Mutating a minibinder against a DUF5680 domain-containing protein

The target is a DUF5680 domain-containing protein from the Patescibacteria group.

Target sequence: MELDALRQFILGASRATYASGDASIKERQPDNSTTIRFEQGEFRYHDNYFGGEPYGGREVVFHNDKPVWMMVYYGLVDAGVPKQDVYPFLMESLSQATLDMPYRGPADYRRGDYRYENLLEGDLDSFSGIEKIFRDKECIYEARYMGGLIDQ

Starting binder sequence: GGFKDLSEEEKAEVIEKAREIIEKLENGEEIDVEEQAEVYAAITGDPDDKYWALAEAKLSKTNPEFKENMIKALKKFLAAQ

Predicted structure:
Amino acid sequence: MELDALRQFILGASRATYASGDASIKERQPDNSTTIRFEQGEFRYHDNYFGGEPYGGREVVFHNDKPVWMMVYYGLVDAGVPKQDVYPFLMESLSQATLDMPYRGPADYRRGDYRYENLLEGDLDSFSGIEKIFRDKECIYEARYMGGLIDQ
Amino acid sequence: GGFKDLSEEEKAEVIEKAREIIEKLENGEEIDVEEQAEVYAAITGDPDDKYWALAEAKLSKTNPEFKENMIKALKKFLAAQ
């Protein structure tokens, strides 16, 4: 498996799911979780999560039906913050991801009074990070994530 | 939940609103984002999706990629009906 191909697929899957606006790919499960699937070439993506706010779940990438990579995550909006103000900016920020940082959103992104920050440690093989949204100087949203390669 | 559990009259109403939303998005006309989000959430059947559906609806008004993808998703839904 080529790591550059895996990296490209991870970015493509993110854009095909959260950055796409395509809700028709979501499948509600009997345990009240939601799954999202995406395939391209020899790669397959499976995301399963609970909730809309707060939310948490995990993504797994398969190469030729073997699990090769995963990421777990949990995110929430701070108490008292209007949630409808946060998630549009979060989605916009996630859509700005690039190949060099395909986990969640870019390191920094700004629009008006809102700033998205993503502090990544590690990379494809083993990583963790925290993303935050600020309105002016106030942190109004946070998610934590971690993951890496499986059976390599 | 979701579209398949709606009455036939409710299904017809969702289908008609989906067509109307597609036309408005293609023509650049104003859309009530809460109504757009309600139709979109009804298609998925996920009651936890309300904030994300609203985010998708709001972004479709200002981001060409989100707009194009929402139109595709609504058309795919209609083609399956």

All structures and binding changes here come from a model's predictions for each variant, and none is measured.

The first variant changes binder Asp49 to Phe and Phe66 to Trp, and is expected to hurt. Asp49 in helix 3 forms a salt bridge with target Lys26, while Phe66 in helix 4 rests against target Ala19, Met91 and Ser95. The mutant cannot be placed reliably, and either the lost charge or the larger ring could be responsible. The starting design remains the running best.

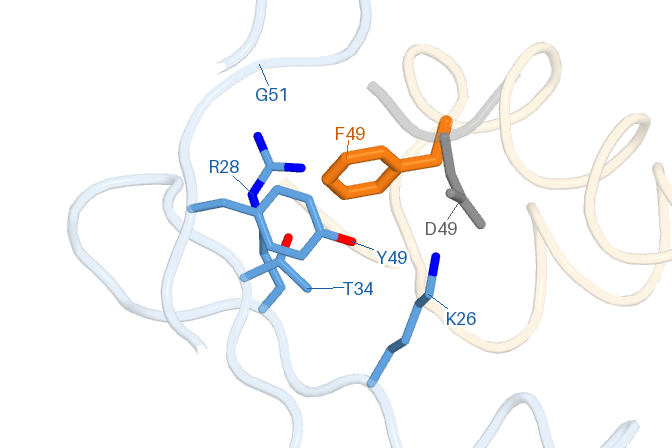
Binder Asp49 to Phe near target Lys26, Arg28 and Tyr49, with the old side chain gray, the new one orange and target residues blue. Only one of the repeated predictions is pictured each time, with dashes for its possible hydrogen bonds; the discussion ignores those that don't recur across predictions.

Binder Lys58 to Met with Met70 to Gln makes no appreciable predicted difference. In helix 3, Met58 keeps the contact with target Pro88 but cannot supply lysine's hydrogen bond to the Gln84 backbone. In helix 4, Gln70 settles against target Gly21, which methionine only grazed, and binder Tyr40 loses its hydrogen bonds to the Gly21 and Ala23 backbone. Neither mutation is kept.

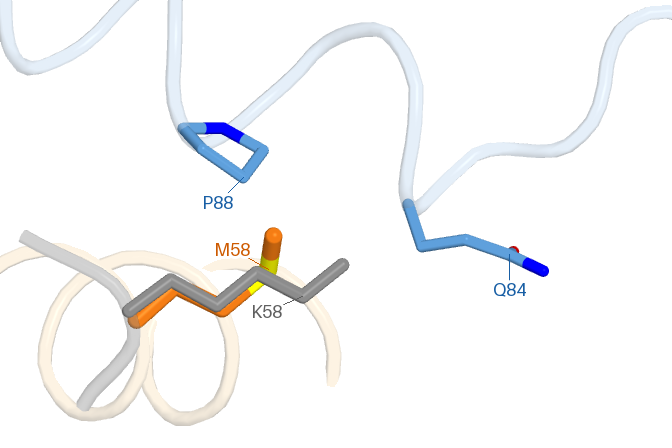
Binder Lys58 to Met beside target Gln84 and Pro88.

The calculation favors binder Glu56 to Phe together with Ala73 to Ser. Glu56 in helix 3 lay against target Gly21 and Met91 with no salt bridge to offset its charge. Phe56 covers both and reaches Asp22, and a ring plausibly suits this largely nonpolar spot better. Ser73 in helix 4 adds a hydrogen bond to target Asp22, which alanine only touched. Tyr40 again loses its two hydrogen bonds. The credit cannot be divided, and both mutations enter the running best.

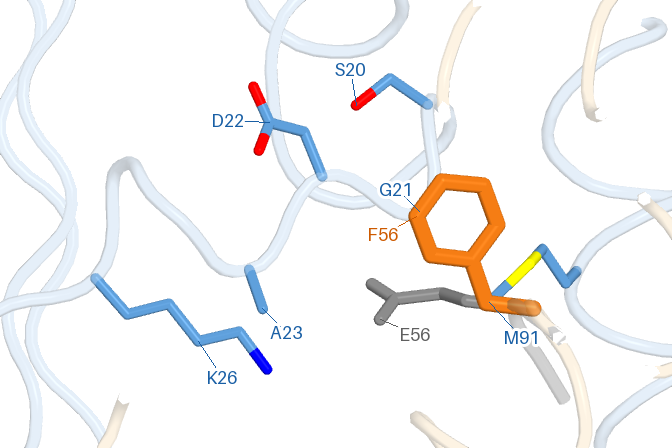
Binder Glu56 to Phe among target Gly21, Asp22 and Met91.

Binder Ala55 to Arg is expected to hurt badly. This helix 3 methyl group nestles against target Tyr87, Pro88 and Met91. A long, charged side chain probably has no room there, and the model finds no convincing complex.

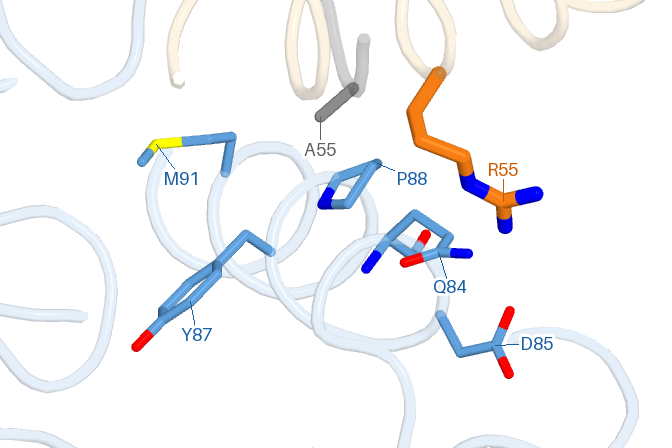
Binder Ala55 to Arg facing target Tyr87, Pro88 and Met91.

On its own, binder Phe66 to Arg is strongly disfavored by the calculation. The ring lies across target Ser20, Met91 and Ser95, and with arginine the binding mode becomes uncertain. The likely reason is that a flexible, charged chain replaces the nonpolar cover over the methionine poorly.

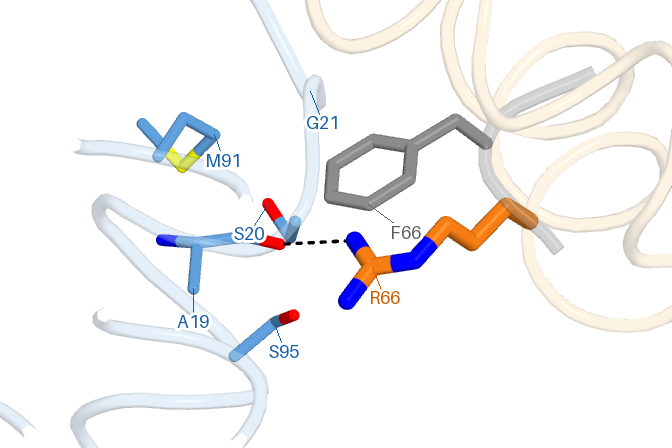
Binder Phe66 to Arg near target Ser20, Met91 and Ser95.

Pairing binder Phe66 to Tyr with Asn69 to Asp is also expected to hurt a great deal, and gives no dependable structure. Tyrosine brings a hydroxyl to the patch around target Met91. Aspartate, one turn along helix 4, cannot donate the hydrogen bond that Asn69 makes to the target Ser20 backbone. Either could account for the loss.

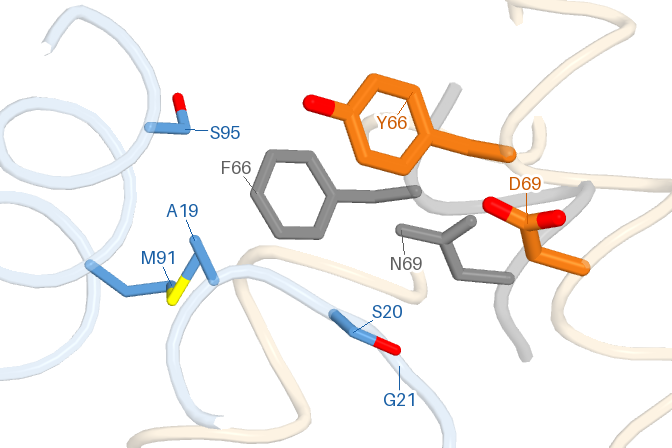
Binder Phe66 to Tyr and Asn69 to Asp near target Ser20, Met91 and Ser95.

Binder Phe56 to Tyr is disfavored by the calculation. The ring still meets target Gly21 and Met91 but no longer Asp22. Binder Phe66 loses touch with target Ser20, though Ser73 gains a hydrogen bond to the Ala23 backbone. The added hydroxyl may be awkward to accommodate against this loop, so Phe56 stays.

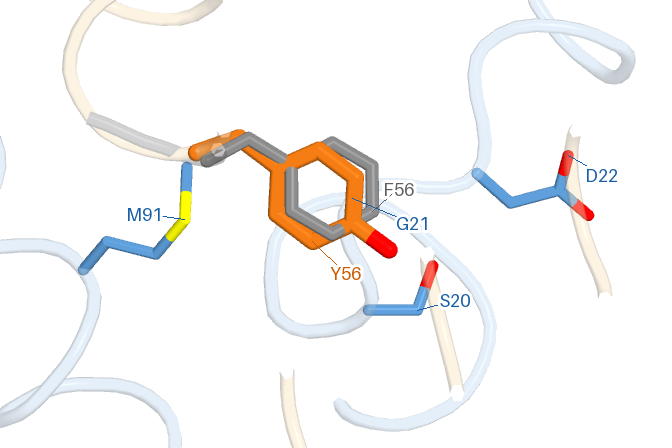
Binder Phe56 to Tyr beside target Gly21, Asp22 and Met91.

With binder Ser73 to Gln, predicted binding is about unchanged. The longer side chain still touches target Asp22 but trades the hydrogen bond to it for one to the Ala23 backbone. Binder Tyr40 also regains its bond to target Gly21. Either polar residue seems acceptable, and serine is retained.

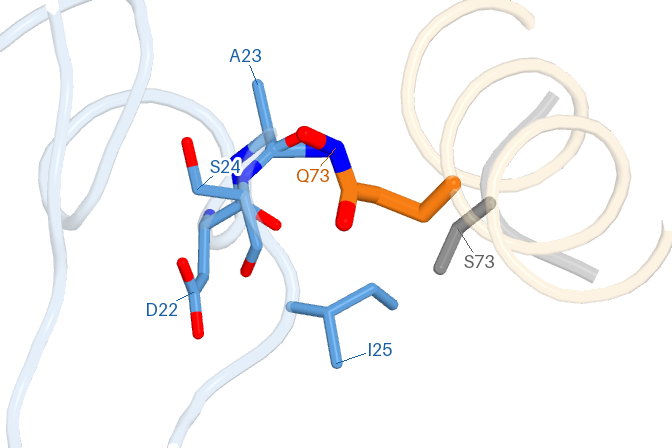
Binder Ser73 to Gln beside target Asp22 and Ala23.

Changing binder Ser73 to Pro is expected to do serious harm. Proline cannot reproduce the hydrogen bond to target Asp22, but glutamine managed without that bond. Distortion of helix 4 is a likelier cause, since proline lacks the backbone NH a helix needs. No trustworthy complex emerges to confirm this.

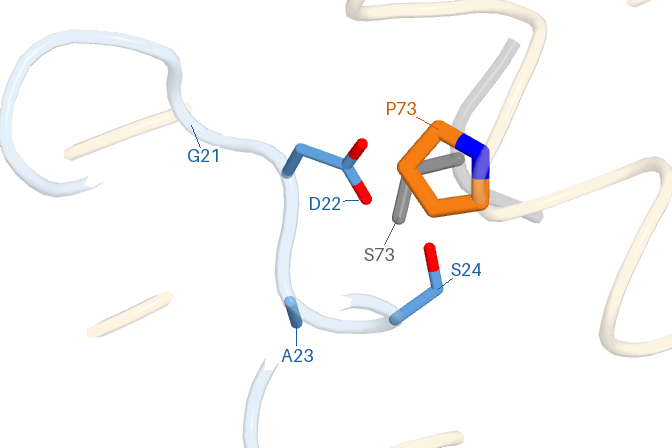
Binder Ser73 to Pro near target Gly21, Asp22 and Ala23.

The calculation heavily disfavors binder Tyr51 to Phe combined with Phe66 to Val, leaving the placement unresolved. Tyr51 in helix 3 leans on target Lys83 and Tyr87, contacts phenylalanine could in principle keep. Valine is much shorter than Phe66, is less suited to a helix, and may leave target Met91 uncovered. That makes it the more natural suspect, although the two are not separated.

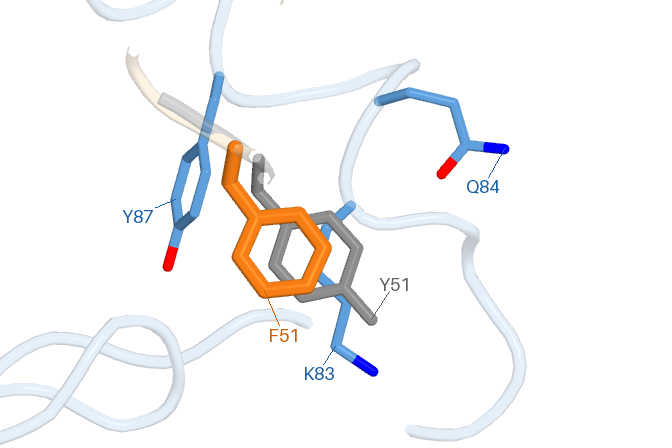
Binder Tyr51 to Phe near target Lys83, Gln84 and Tyr87.

Binder Tyr40 to Arg plus Trp52 to Met is expected to hurt severely. Tyr40 in helix 2 contacts target Ala23, and Trp52 in helix 3 fits against target Tyr87, Leu90 and Met91. Methionine probably fills that hydrophobic site less well, and arginine adds a charge beside an alanine. With no credible arrangement to inspect, neither can be singled out.

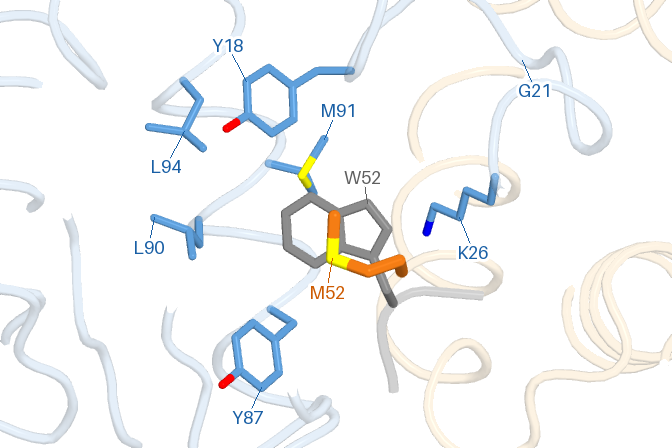
Binder Trp52 to Met among target Tyr87, Leu90 and Met91.

Binder Thr44 to Ser is expected to help, and joins the running best. Both side chains meet target Ala23 and Lys26 from helix 2, while binder Phe66 and Asn69 lose their contacts with target Ser20. The contacts do not explain the gain, though removing a methyl may ease a tight fit.

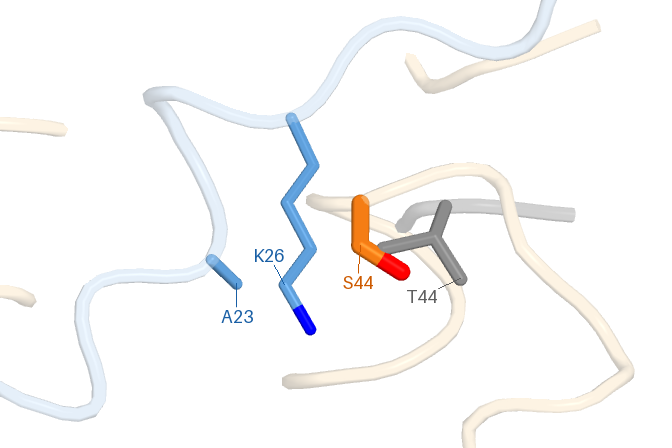
Binder Thr44 to Ser beside target Ala23 and Lys26.

A variant with binder Ser44 to Tyr and Leu59 to Phe is strongly disfavored by the calculation. Ser44 sits against target Ala23 and Lys26, and Leu59 in helix 3 against target Pro88, Met91 and Glu92. Both mutations add bulk where the surfaces already meet, so crowding at either could explain why no firm binding mode appears.

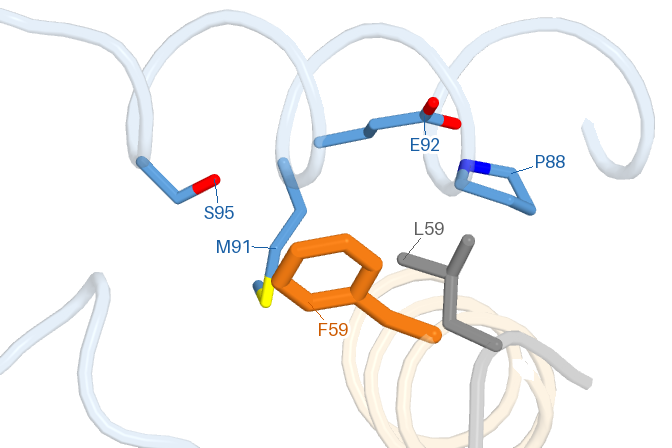
Binder Leu59 to Phe facing target Pro88, Met91 and Glu92.

Binder Tyr40 to Met with Asp48 to Ile is expected to hurt greatly. Met40 keeps target Gly21 but loses Ala23 and tyrosine's hydrogen bond to Lys26. Ile48 in helix 3 gives up a salt bridge with target Arg28 and touches Gly52 and Tyr87 instead. Binder Asp46 shifts from target Arg28 and Thr34 to Lys26 and Tyr49, and binder Gly45 bonds to Arg28 through its backbone. The rearranged polar network apparently fails to replace the old one.

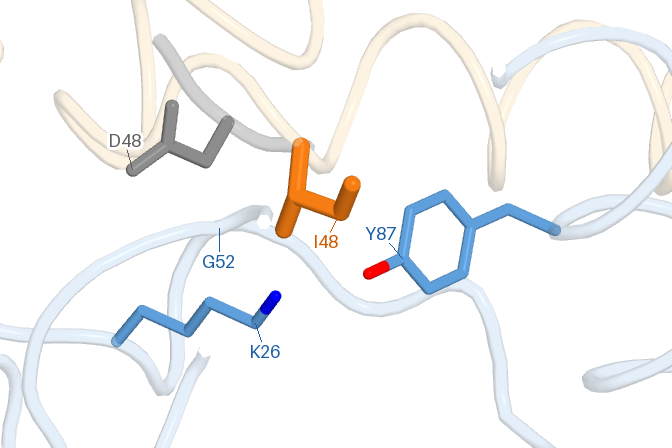
Binder Asp48 to Ile near target Lys26, Gly52 and Tyr87, with the old binder laid onto the new pose.

Together, binder Ala41 to Leu and Asp46 to Asn are favored by the calculation. Position 41 in helix 2 has no consistent target contact with either side chain. In the following loop, Asp46 made a salt bridge to target Arg28 and a hydrogen bond to Thr34. Asn46, whose amide both donates and accepts, hydrogen-bonds to Arg28, Thr34 and Tyr49. Binder Asp49 also gains a bond to target Tyr49, and binder Tyr51 reaches target Gln84. The richer network may explain the gain, but Leu41 could contribute within the binder. Both are carried forward.

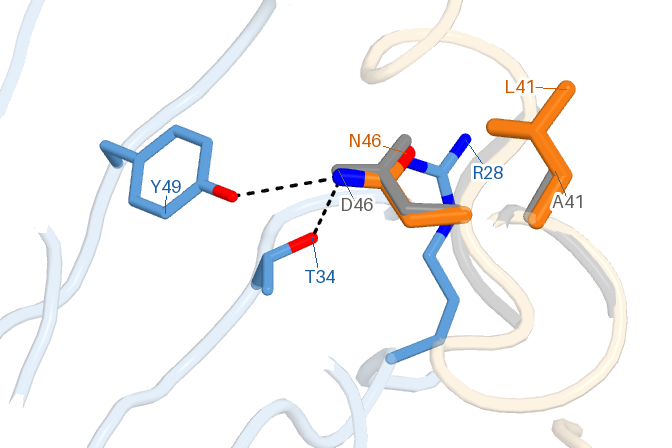
Binder Asp46 to Asn and Ala41 to Leu, with target Arg28, Thr34 and Tyr49.

Binder Ala37 to Val is expected neither to help nor to hurt. Neither side chain at this helix 2 position engages the target steadily. Elsewhere, hydrogen bonds to target Ser20 and Asp22 return while contacts with Gly21, Ala23 and Lys26 slip, and alanine stays.

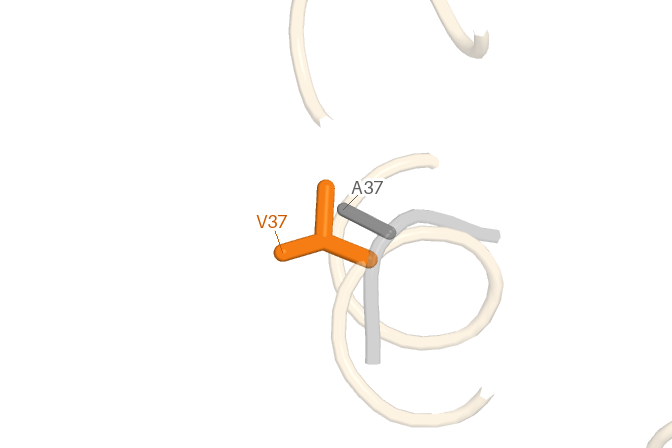
Binder Ala37 to Val, with no target residue close enough to be drawn.

The best design overall carries Ala41 to Leu, Thr44 to Ser, Asp46 to Asn, Glu56 to Phe and Ala73 to Ser. It is confidently modelled and strongly favored over the start.

Final binder sequence: GGFKDLSEEEKAEVIEKAREIIEKLENGEEIDVEEQAEVYLAISGNPDDKYWALAFAKLSKTNPEFKENMIKSLKKFLAAQ

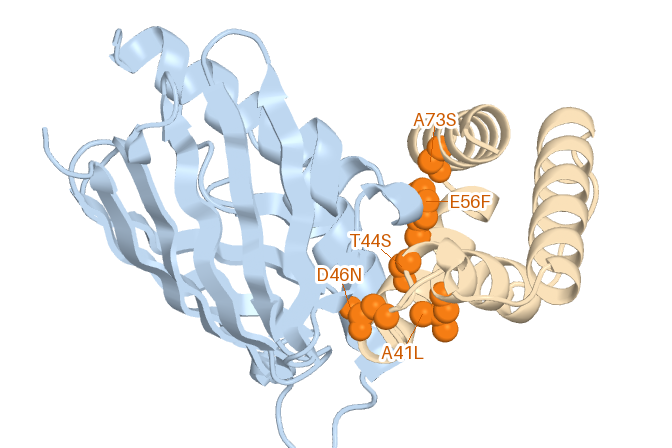
The final complex, with the target pale blue, the binder pale orange and side chains that differ from the start as orange spheres.

The predictions favor a close nonpolar fit against the target helix bearing Tyr87, Pro88, Leu90 and Met91. The binder supplies it with Tyr51, Trp52, a small Ala55, Leu59, and phenylalanines at 56 and 66. Every variant that replaces Phe66 fares worse, though only arginine is tried alone.

Around target Lys26, Arg28, Thr34 and Tyr49, the predictions favor polar partners: binder Asn46 for hydrogen bonds, and Asp48 and Asp49 for salt bridges to Arg28 and Lys26. Binder Tyr40 and a small Ser44 meet target Ala23 and Lys26. Near target Asp22, binder position 73 accepts serine or glutamine, and Lys76 adds a salt bridge.

The clearest things to avoid are arginine at binder positions 55 and 66, tyrosine at 56 and proline at 73. Bulk at 44 or 59, nonpolar replacements for Asp48 or Asp49, and the loss of Tyr40 or Trp52 also look unfavorable, although that evidence comes only from paired mutations.